# Side-chain swaps in a minibinder against a Nocardia YciI family protein

The target is a YciI family protein from Nocardia.

Target sequence: MAYFVLKFVPHRPDFPADLSAAESSVMNEHFAYWQKCLQDRIAVVYGPVGDPGGVWGLAVVEVGTLADAHALRDRDPVVVGDLGVTEVYPMLNALVR

Starting binder sequence: SREEREQAEYRRIMRAARAAIKEYLLNPETIDLEESRRGIEETLRDIEHALRNFPSLSFAQRMFLLAVYNELQTILREVRRRLQ

A model of the two together, with the target as the first chain:
Amino acid sequence: MAYFVLKFVPHRPDFPADLSAAESSVMNEHFAYWQKCLQDRIAVVYGPVGDPGGVWGLAVVEVGTLADAHALRDRDPVVVGDLGVTEVYPMLNALVR
Amino acid sequence: SREEREQAEYRRIMRAARAAIKEYLLNPETIDLEESRRGIEETLRDIEHALRNFPSLSFAQRMFLLAVYNELQTILREVRRRLQ
């Protein structure tokens, strides 16, 4: 098992102040998706990051391979709905509680 | 329409909250503490009002309002401490 960072970067810098109704629906699915990942102990932590340069989403996941992390990214409703781009990075050394 | 006004107010509140958070994070030693306190207190009241009174807000919008509310409360506690 290994740890990966999934960083969701919205397309627009004003996100989420400028959410449309359709985008709000996608965001609801996205929150449910990661709640399930937390419940299944796939996700270690999930939440929006209050970066002064613009809000982005963080998930840290424990999975077997980089391909597993890419599969988690590809199924995320914000990726499917094209609200932004999710970057995937292996953690080089992870200390977890 | 009422829905349009609620959505416009959501956008205004979110922009105001994010601007205040950004200013404090980037310029904590040079900000006008009294001005920041007043602006943050007003924004917190606006968030509370929106969460109570704007039925058109989505679950996601409510979650984002709660996120900035919690961060602003943290900043406000620090600003108040520095003003003592």

None of these binders has been made or assayed, so every structure and binding effect is a computed prediction.

1. With R18W, K22R and F59M, predicted affinity increases. In the binder's first helix, Arg18 gives up a salt bridge to target Asp14 and hydrogen bonds to the nearby backbone, and Trp18 instead lies against the target loop of Gly50, Asp51, Pro52 and Val55. Binder Arg22 packs against Pro52 and hydrogen-bonds to its backbone, where lysine only grazed it. Met59, in the third helix, loses most of the phenylalanine's contact with target Asn28 and Phe31. Better coverage of the loop may explain the gain, though no swap is isolated. This mutant becomes the parent sequence.

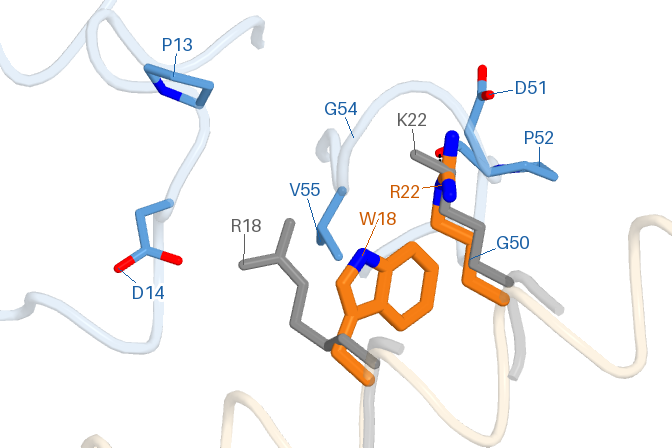
R18W and K22R near target Asp14, Gly50, Asp51, Pro52 and Val55, with old side chains gray, new ones orange and target residues blue. Throughout, dashed lines are the polar contacts of just the one model drawn; the text counts only contacts that most of the models share.

2. W18M and E35K leave predicted affinity about the same. Binder Met18 leaves the loop around target Pro52 for Pro16, and binder Phe64 picks up target Pro48. Position 35, in the second helix, has no lasting contact before or after. The new nonpolar contacts may offset those lost, so tryptophan seems replaceable. The parent sequence stays.

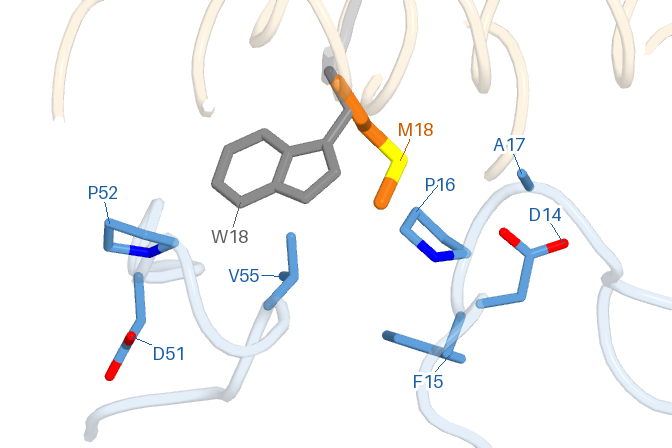
W18M with target Pro16, Asp51, Pro52 and Val55.

3. Predicted affinity is lower for M59N with F64Y. Binder Asn59, like the methionine, only brushes target Asn28. In the third helix, Phe64 sits among target Phe15, Pro16, Leu19, Met27 and Phe31, and tyrosine keeps these neighbors except Phe15. Its hydroxyl may be costly to bury in so nonpolar a site, although Asn59 could contribute. Both swaps are dropped.

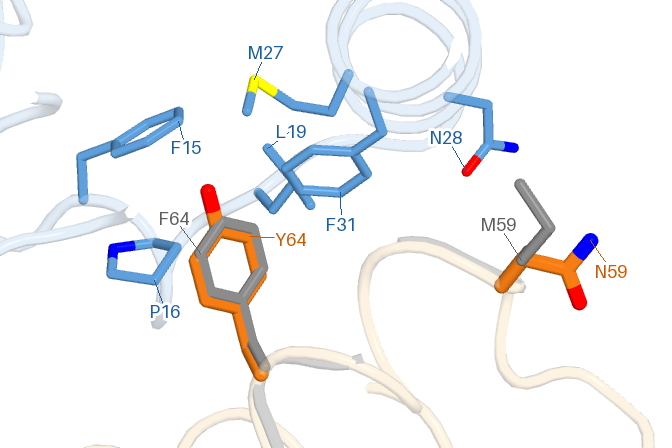
F64Y and M59N with target Phe15, Leu19, Met27, Asn28 and Phe31.

4. L25V together with F64H is predicted to diminish binding sharply. The mutant has no reliable bound model, so its contacts are unknown. In the parent sequence, Leu25 of the first helix rests on target Pro52 and Phe64 occupies the hydrophobic patch. Valine has less reach and histidine is more polar, so either could weaken a nonpolar contact. Neither is kept.

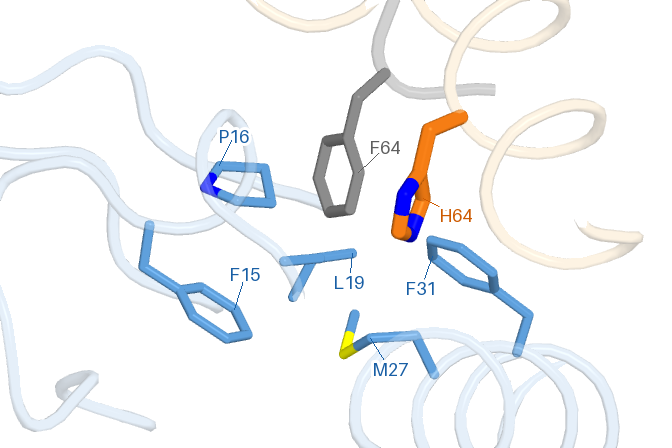
F64H with target Phe15, Pro16, Leu19, Met27 and Phe31.

5. The mutant carrying Y10F, Q61W and F64Y has much lower predicted affinity, and its position on the target is uncertain. Phenylalanine lacks the hydroxyl with which binder Tyr10, in the first helix, can hydrogen-bond to the backbone of target Pro16. Tryptophan adds bulk where binder Gln61 skims target Leu19 and Ser24, and Tyr64 again brings a polar group to the hydrophobic patch. The effects cannot be separated, and the parent sequence stands.

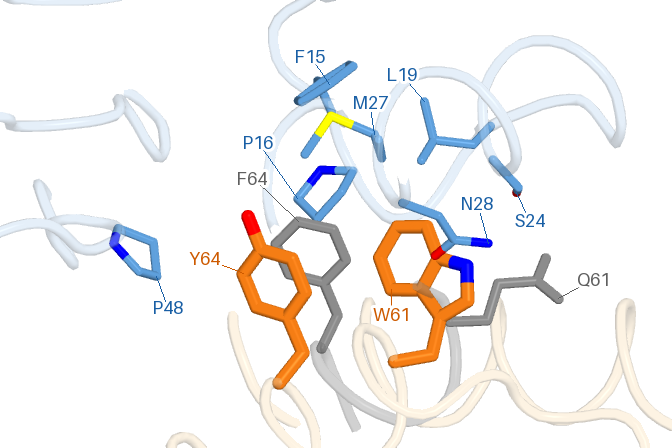
F64Y and Q61W with target Phe15, Pro16, Leu19, Ser24 and Met27.

6. R52E, M63V and T74K are predicted to boost binding. In the binder's third helix, the smaller Val63 packs against target Phe31 as methionine did. Binder positions 52 and 74, in the second and third helices, make no persistent contact with either old or new side chains. The contacts do not explain the gain. All three swaps enter the parent sequence.

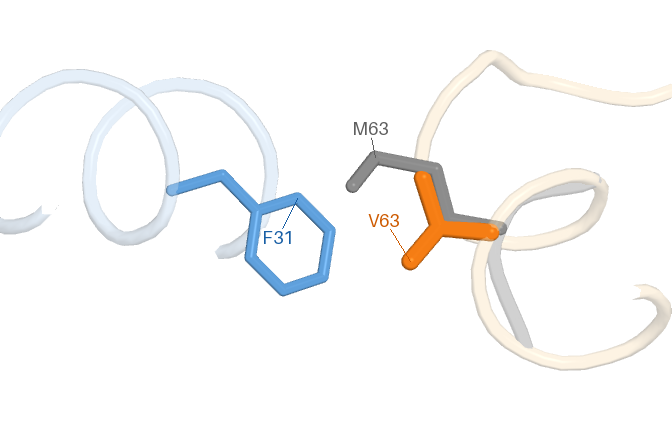
M63V beside target Phe31.

7. For R11E with A60V, predicted affinity decreases. Binder Glu11, in the first helix, packs against target Asp18, whereas arginine grazed Ala17. In the third helix, Ala60 lies against target Ser24 and hydrogen-bonds through its backbone to Asn28. Valine loses both interactions while touching target Leu19, Met27, Asn28 and Phe31. Binder Gln7 gains a hydrogen bond to the Leu19 backbone, but binder Met59 and Val63 lose their packing on Asn28 and Phe31. A branched side chain may wedge this helix out of place. The mutant is set aside.

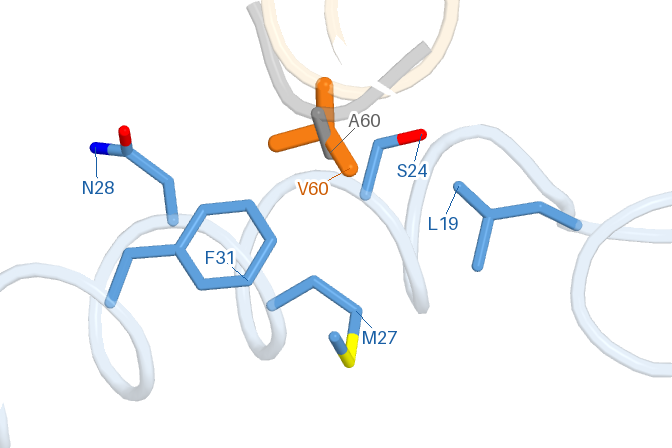
A60V with target Leu19, Ser24, Met27, Asn28 and Phe31.

8. Predicted affinity is higher with P28K and Q61L. In the third helix, Leu61 packs against target Leu19, which glutamine hardly reached, and binder Ala60 gains contact with target Phe31. Binder position 28 lies in a loop and has no stable contact as proline or lysine. Pairing two leucines plausibly buries more nonpolar surface, though an indirect effect of Lys28 remains possible. Both swaps carry forward.

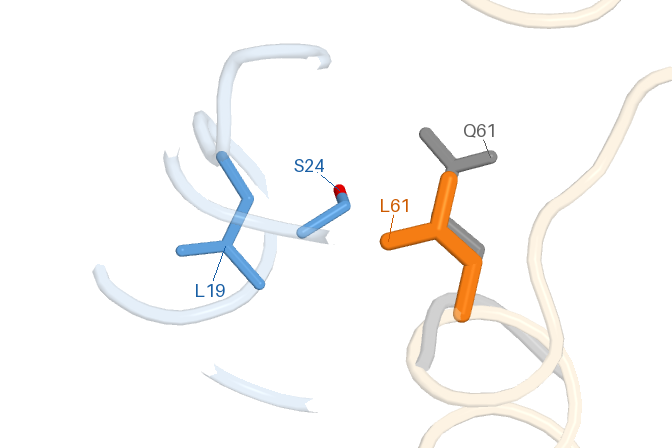
Q61L with target Leu19 and Ser24.

9. R15Y and W18Y bring a large decrease in predicted affinity. In the first helix, Tyr15 replaces the salt bridge to target Asp14 with a hydrogen bond and packing on Asp14 and Ala17. Binder Tyr18 keeps target Val55 and reaches Pro16, but loses Gly50, Asp51 and Pro52. Binder Met14 and Phe64 also lose target Pro16 and Phe15, respectively. Since Met18 left the same loop without penalty, the missing charge pair is a reasonable suspect, although tyrosine may itself fit poorly at 18. The parent sequence is retained.

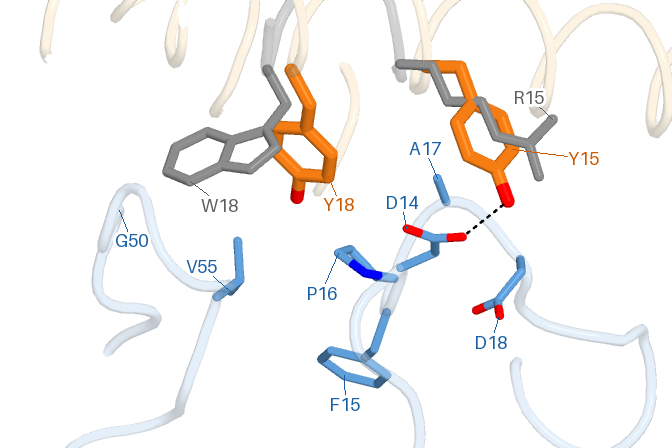
W18Y and R15Y with target Asp14, Pro16, Ala17, Gly50 and Val55.

10. With Y10D and L26E, predicted affinity is far lower, and no dependable complex emerges. In the parent sequence, Tyr10 covers target Ala17 and bonds to the Pro16 backbone, while Leu26, in the same helix, rests on target Pro52. Carboxylates are poor substitutes for such packing and might also be repelled by target Asp18 and Asp51. Both swaps are discarded.

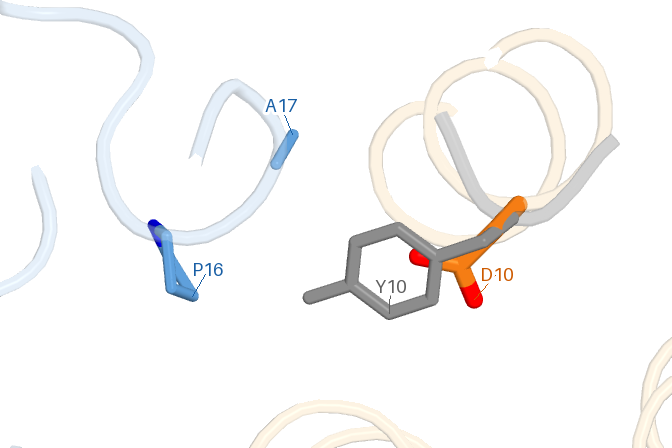
Y10D with target Pro16 and Ala17.

11. Combining R11E with L61F increases predicted affinity. Binder Phe61 keeps target Leu19 and extends to Ala21 and Ser24, a stretch that a broad, flat ring seems to suit. Binder Glu11 again packs on target Asp18, despite their like charges, and binder Arg15 adds packing on Asp14. Binder Met14 loses target Pro16, and Ala60 loses target Met27 and Phe31. Glu11 appears in both a gain and a loss, which points to Val60 as the trouble in mutant 7. This mutant is the new parent sequence.

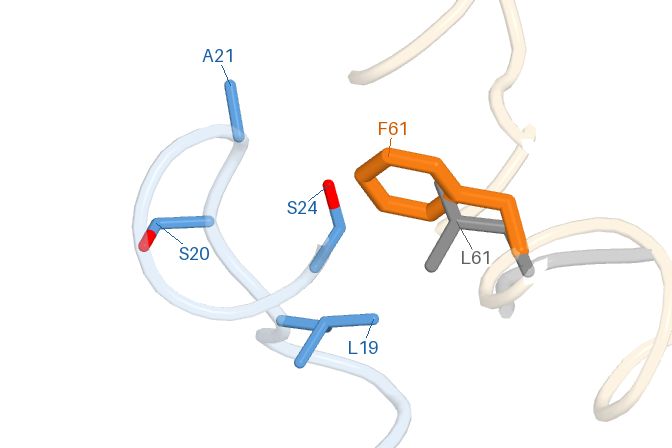
L61F with target Leu19, Ser20, Ala21 and Ser24.

12. E11R, M59F and F61Q, all returns to starting residues, are predicted to diminish binding greatly. Binder Phe59 packs on target Asn28 and Phe31, as Met59 does in the current parent sequence. Binder Gln61, however, loses target Ala21 and only skims Leu19 and Ser24. Binder Arg11 makes just glancing contact with target Ala17 and Asp18, and Arg15 loses its packing on Asp14. The result supports the pairing of Phe61 and Glu11 without apportioning credit, and the parent sequence keeps both.

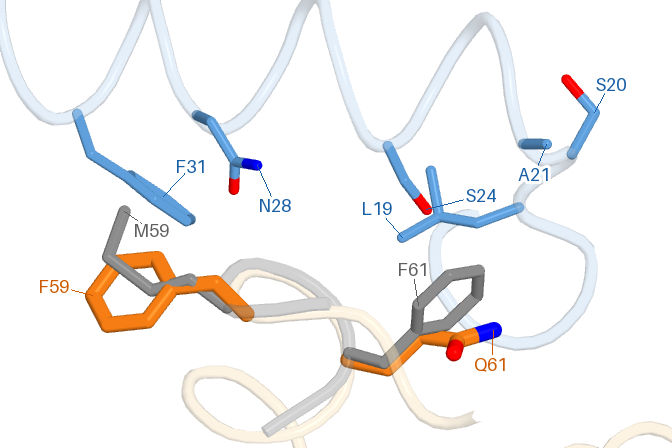
F61Q and M59F with target Leu19, Ala21, Ser24, Asn28 and Phe31.

13. Predicted affinity decreases with M59Y and A60I. Binder Ile60 touches target Met27, Asn28 and Phe31 but, like valine, forfeits the Ser24 contact and the backbone hydrogen bond to Asn28. Binder Tyr59 loses Phe31 and scarcely meets Asn28. The hydrogen bond from binder Ser58 to target Ser24 disappears, as does the contact of binder Trp18 with target Pro52. Extra bulk at 60 again seems to prevent a close approach. Neither swap is adopted.

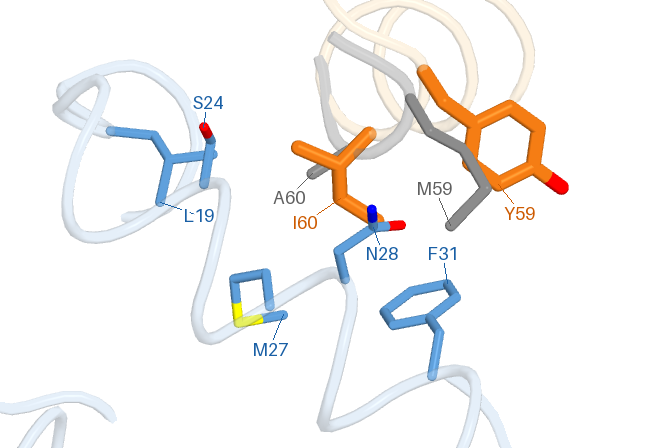
A60I and M59Y with target Ser24, Met27, Asn28 and Phe31.

14. M14F with L26V makes little difference to predicted affinity. In the first helix, Phe14 adds target Pro16 to the Ala17 contact of methionine, and Val26 still rests on target Pro52. Binder Arg15 gains target Ala17 and Phe64 regains target Phe15, while Glu11 loses target Asp18. Both swapped positions appear to accept nonpolar side chains of different sizes. The parent sequence is unchanged.

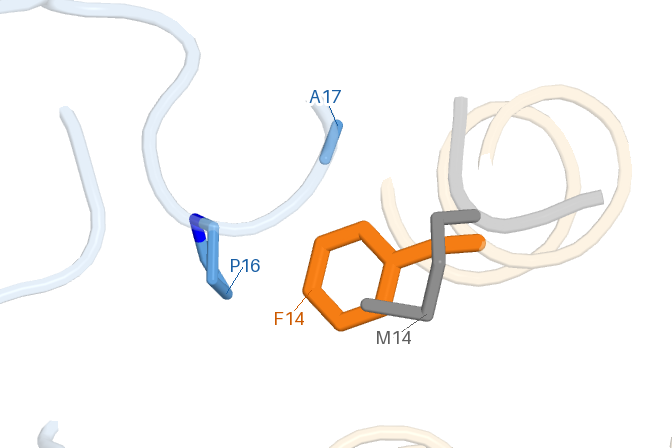
M14F with target Pro16 and Ala17.

15. The swaps M59E, F61Q and F64W give much lower predicted affinity. Binder Trp64 keeps target Pro16 but trades Leu19, Met27 and Phe31 for Pro48 and Val55, suggesting that the larger ring does not fit the phenylalanine's site. Binder Glu59 and Gln61 retain only faint contacts, and Glu11 loses target Asp18. The third helix thus sheds much of its nonpolar packing, a likely cause of the drop. None of these swaps is kept.

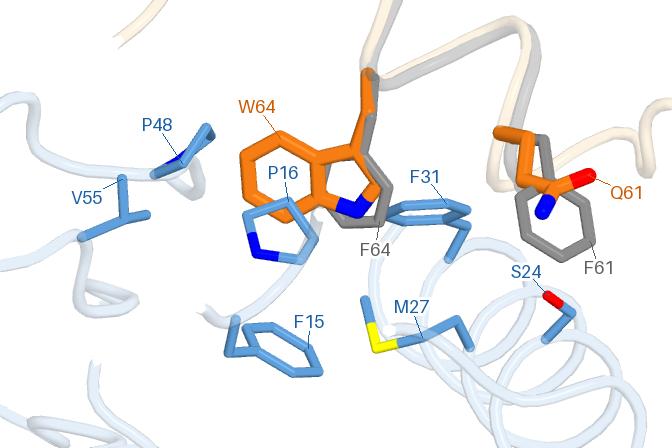
F64W and F61Q with target Pro16, Ser24, Met27, Phe31, Pro48 and Val55.

16. For W18M, A20H and M59Y, predicted affinity is essentially unchanged. Binder Met18 again exchanges the Pro52 loop for target Pro16, and position 20, in the first helix, stays clear of the target. With Ala60 beside it, binder Tyr59 preserves the packing on target Asn28 and Phe31, which suggests that Ile60 was the main liability in mutant 13. The parent sequence remains in place.

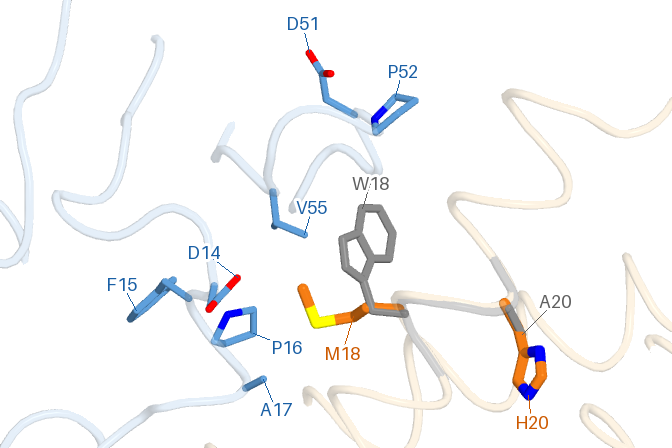
W18M and A20H with target Pro16, Asp51, Pro52 and Val55.

The best design is mutant 11, which has a confidently modelled interface and much higher predicted affinity than the starting binder.

Final binder sequence: SREEREQAEYERIMRAAWAAIREYLLNKETIDLEESRRGIEETLRDIEHALENFPSLSMAFRVFLLAVYNELQKILREVRRRLQ

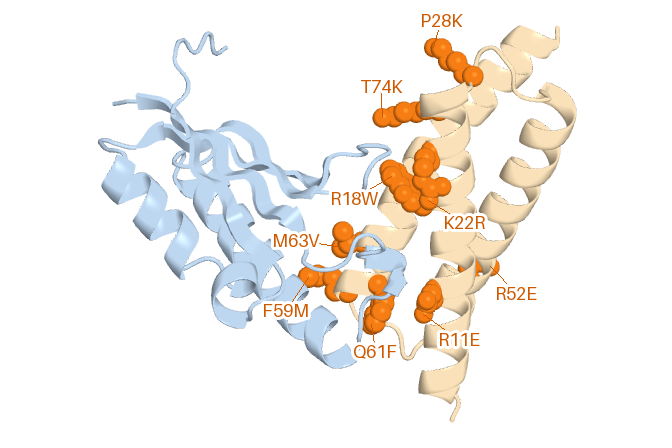
The whole final complex, with the target pale blue, the binder pale orange and side chains that differ from the start shown as orange spheres.

The predictions favor close nonpolar packing by the binder's third helix. Phe64 suits the patch of target Pro16, Leu19, Met27 and Phe31, and Phe61 covers target Leu19, Ala21 and Ser24. Binder position 60 does best as a small alanine, with its backbone bonded to target Asn28 and neighboring Ser58 bonded to target Ser24. Binder Met59 and Val63 meet target Phe31, and tyrosine is tolerated at 59.

Along the first helix, the predictions favor Tyr10 at the backbone of target Pro16, Glu11 beside target Asp18, and a positive Arg15 paired with target Asp14. Binder Trp18, Arg22, Leu25 and Leu26 gather around target Pro52, with some latitude for other nonpolar residues at 14, 18 and 26.

Although every swap was assessed in combination, the predictions argue against polar or larger rings at binder position 64, branched side chains at 60, a return to glutamine at 61, acidic residues at 10 and 26, and paired tyrosines at 15 and 18.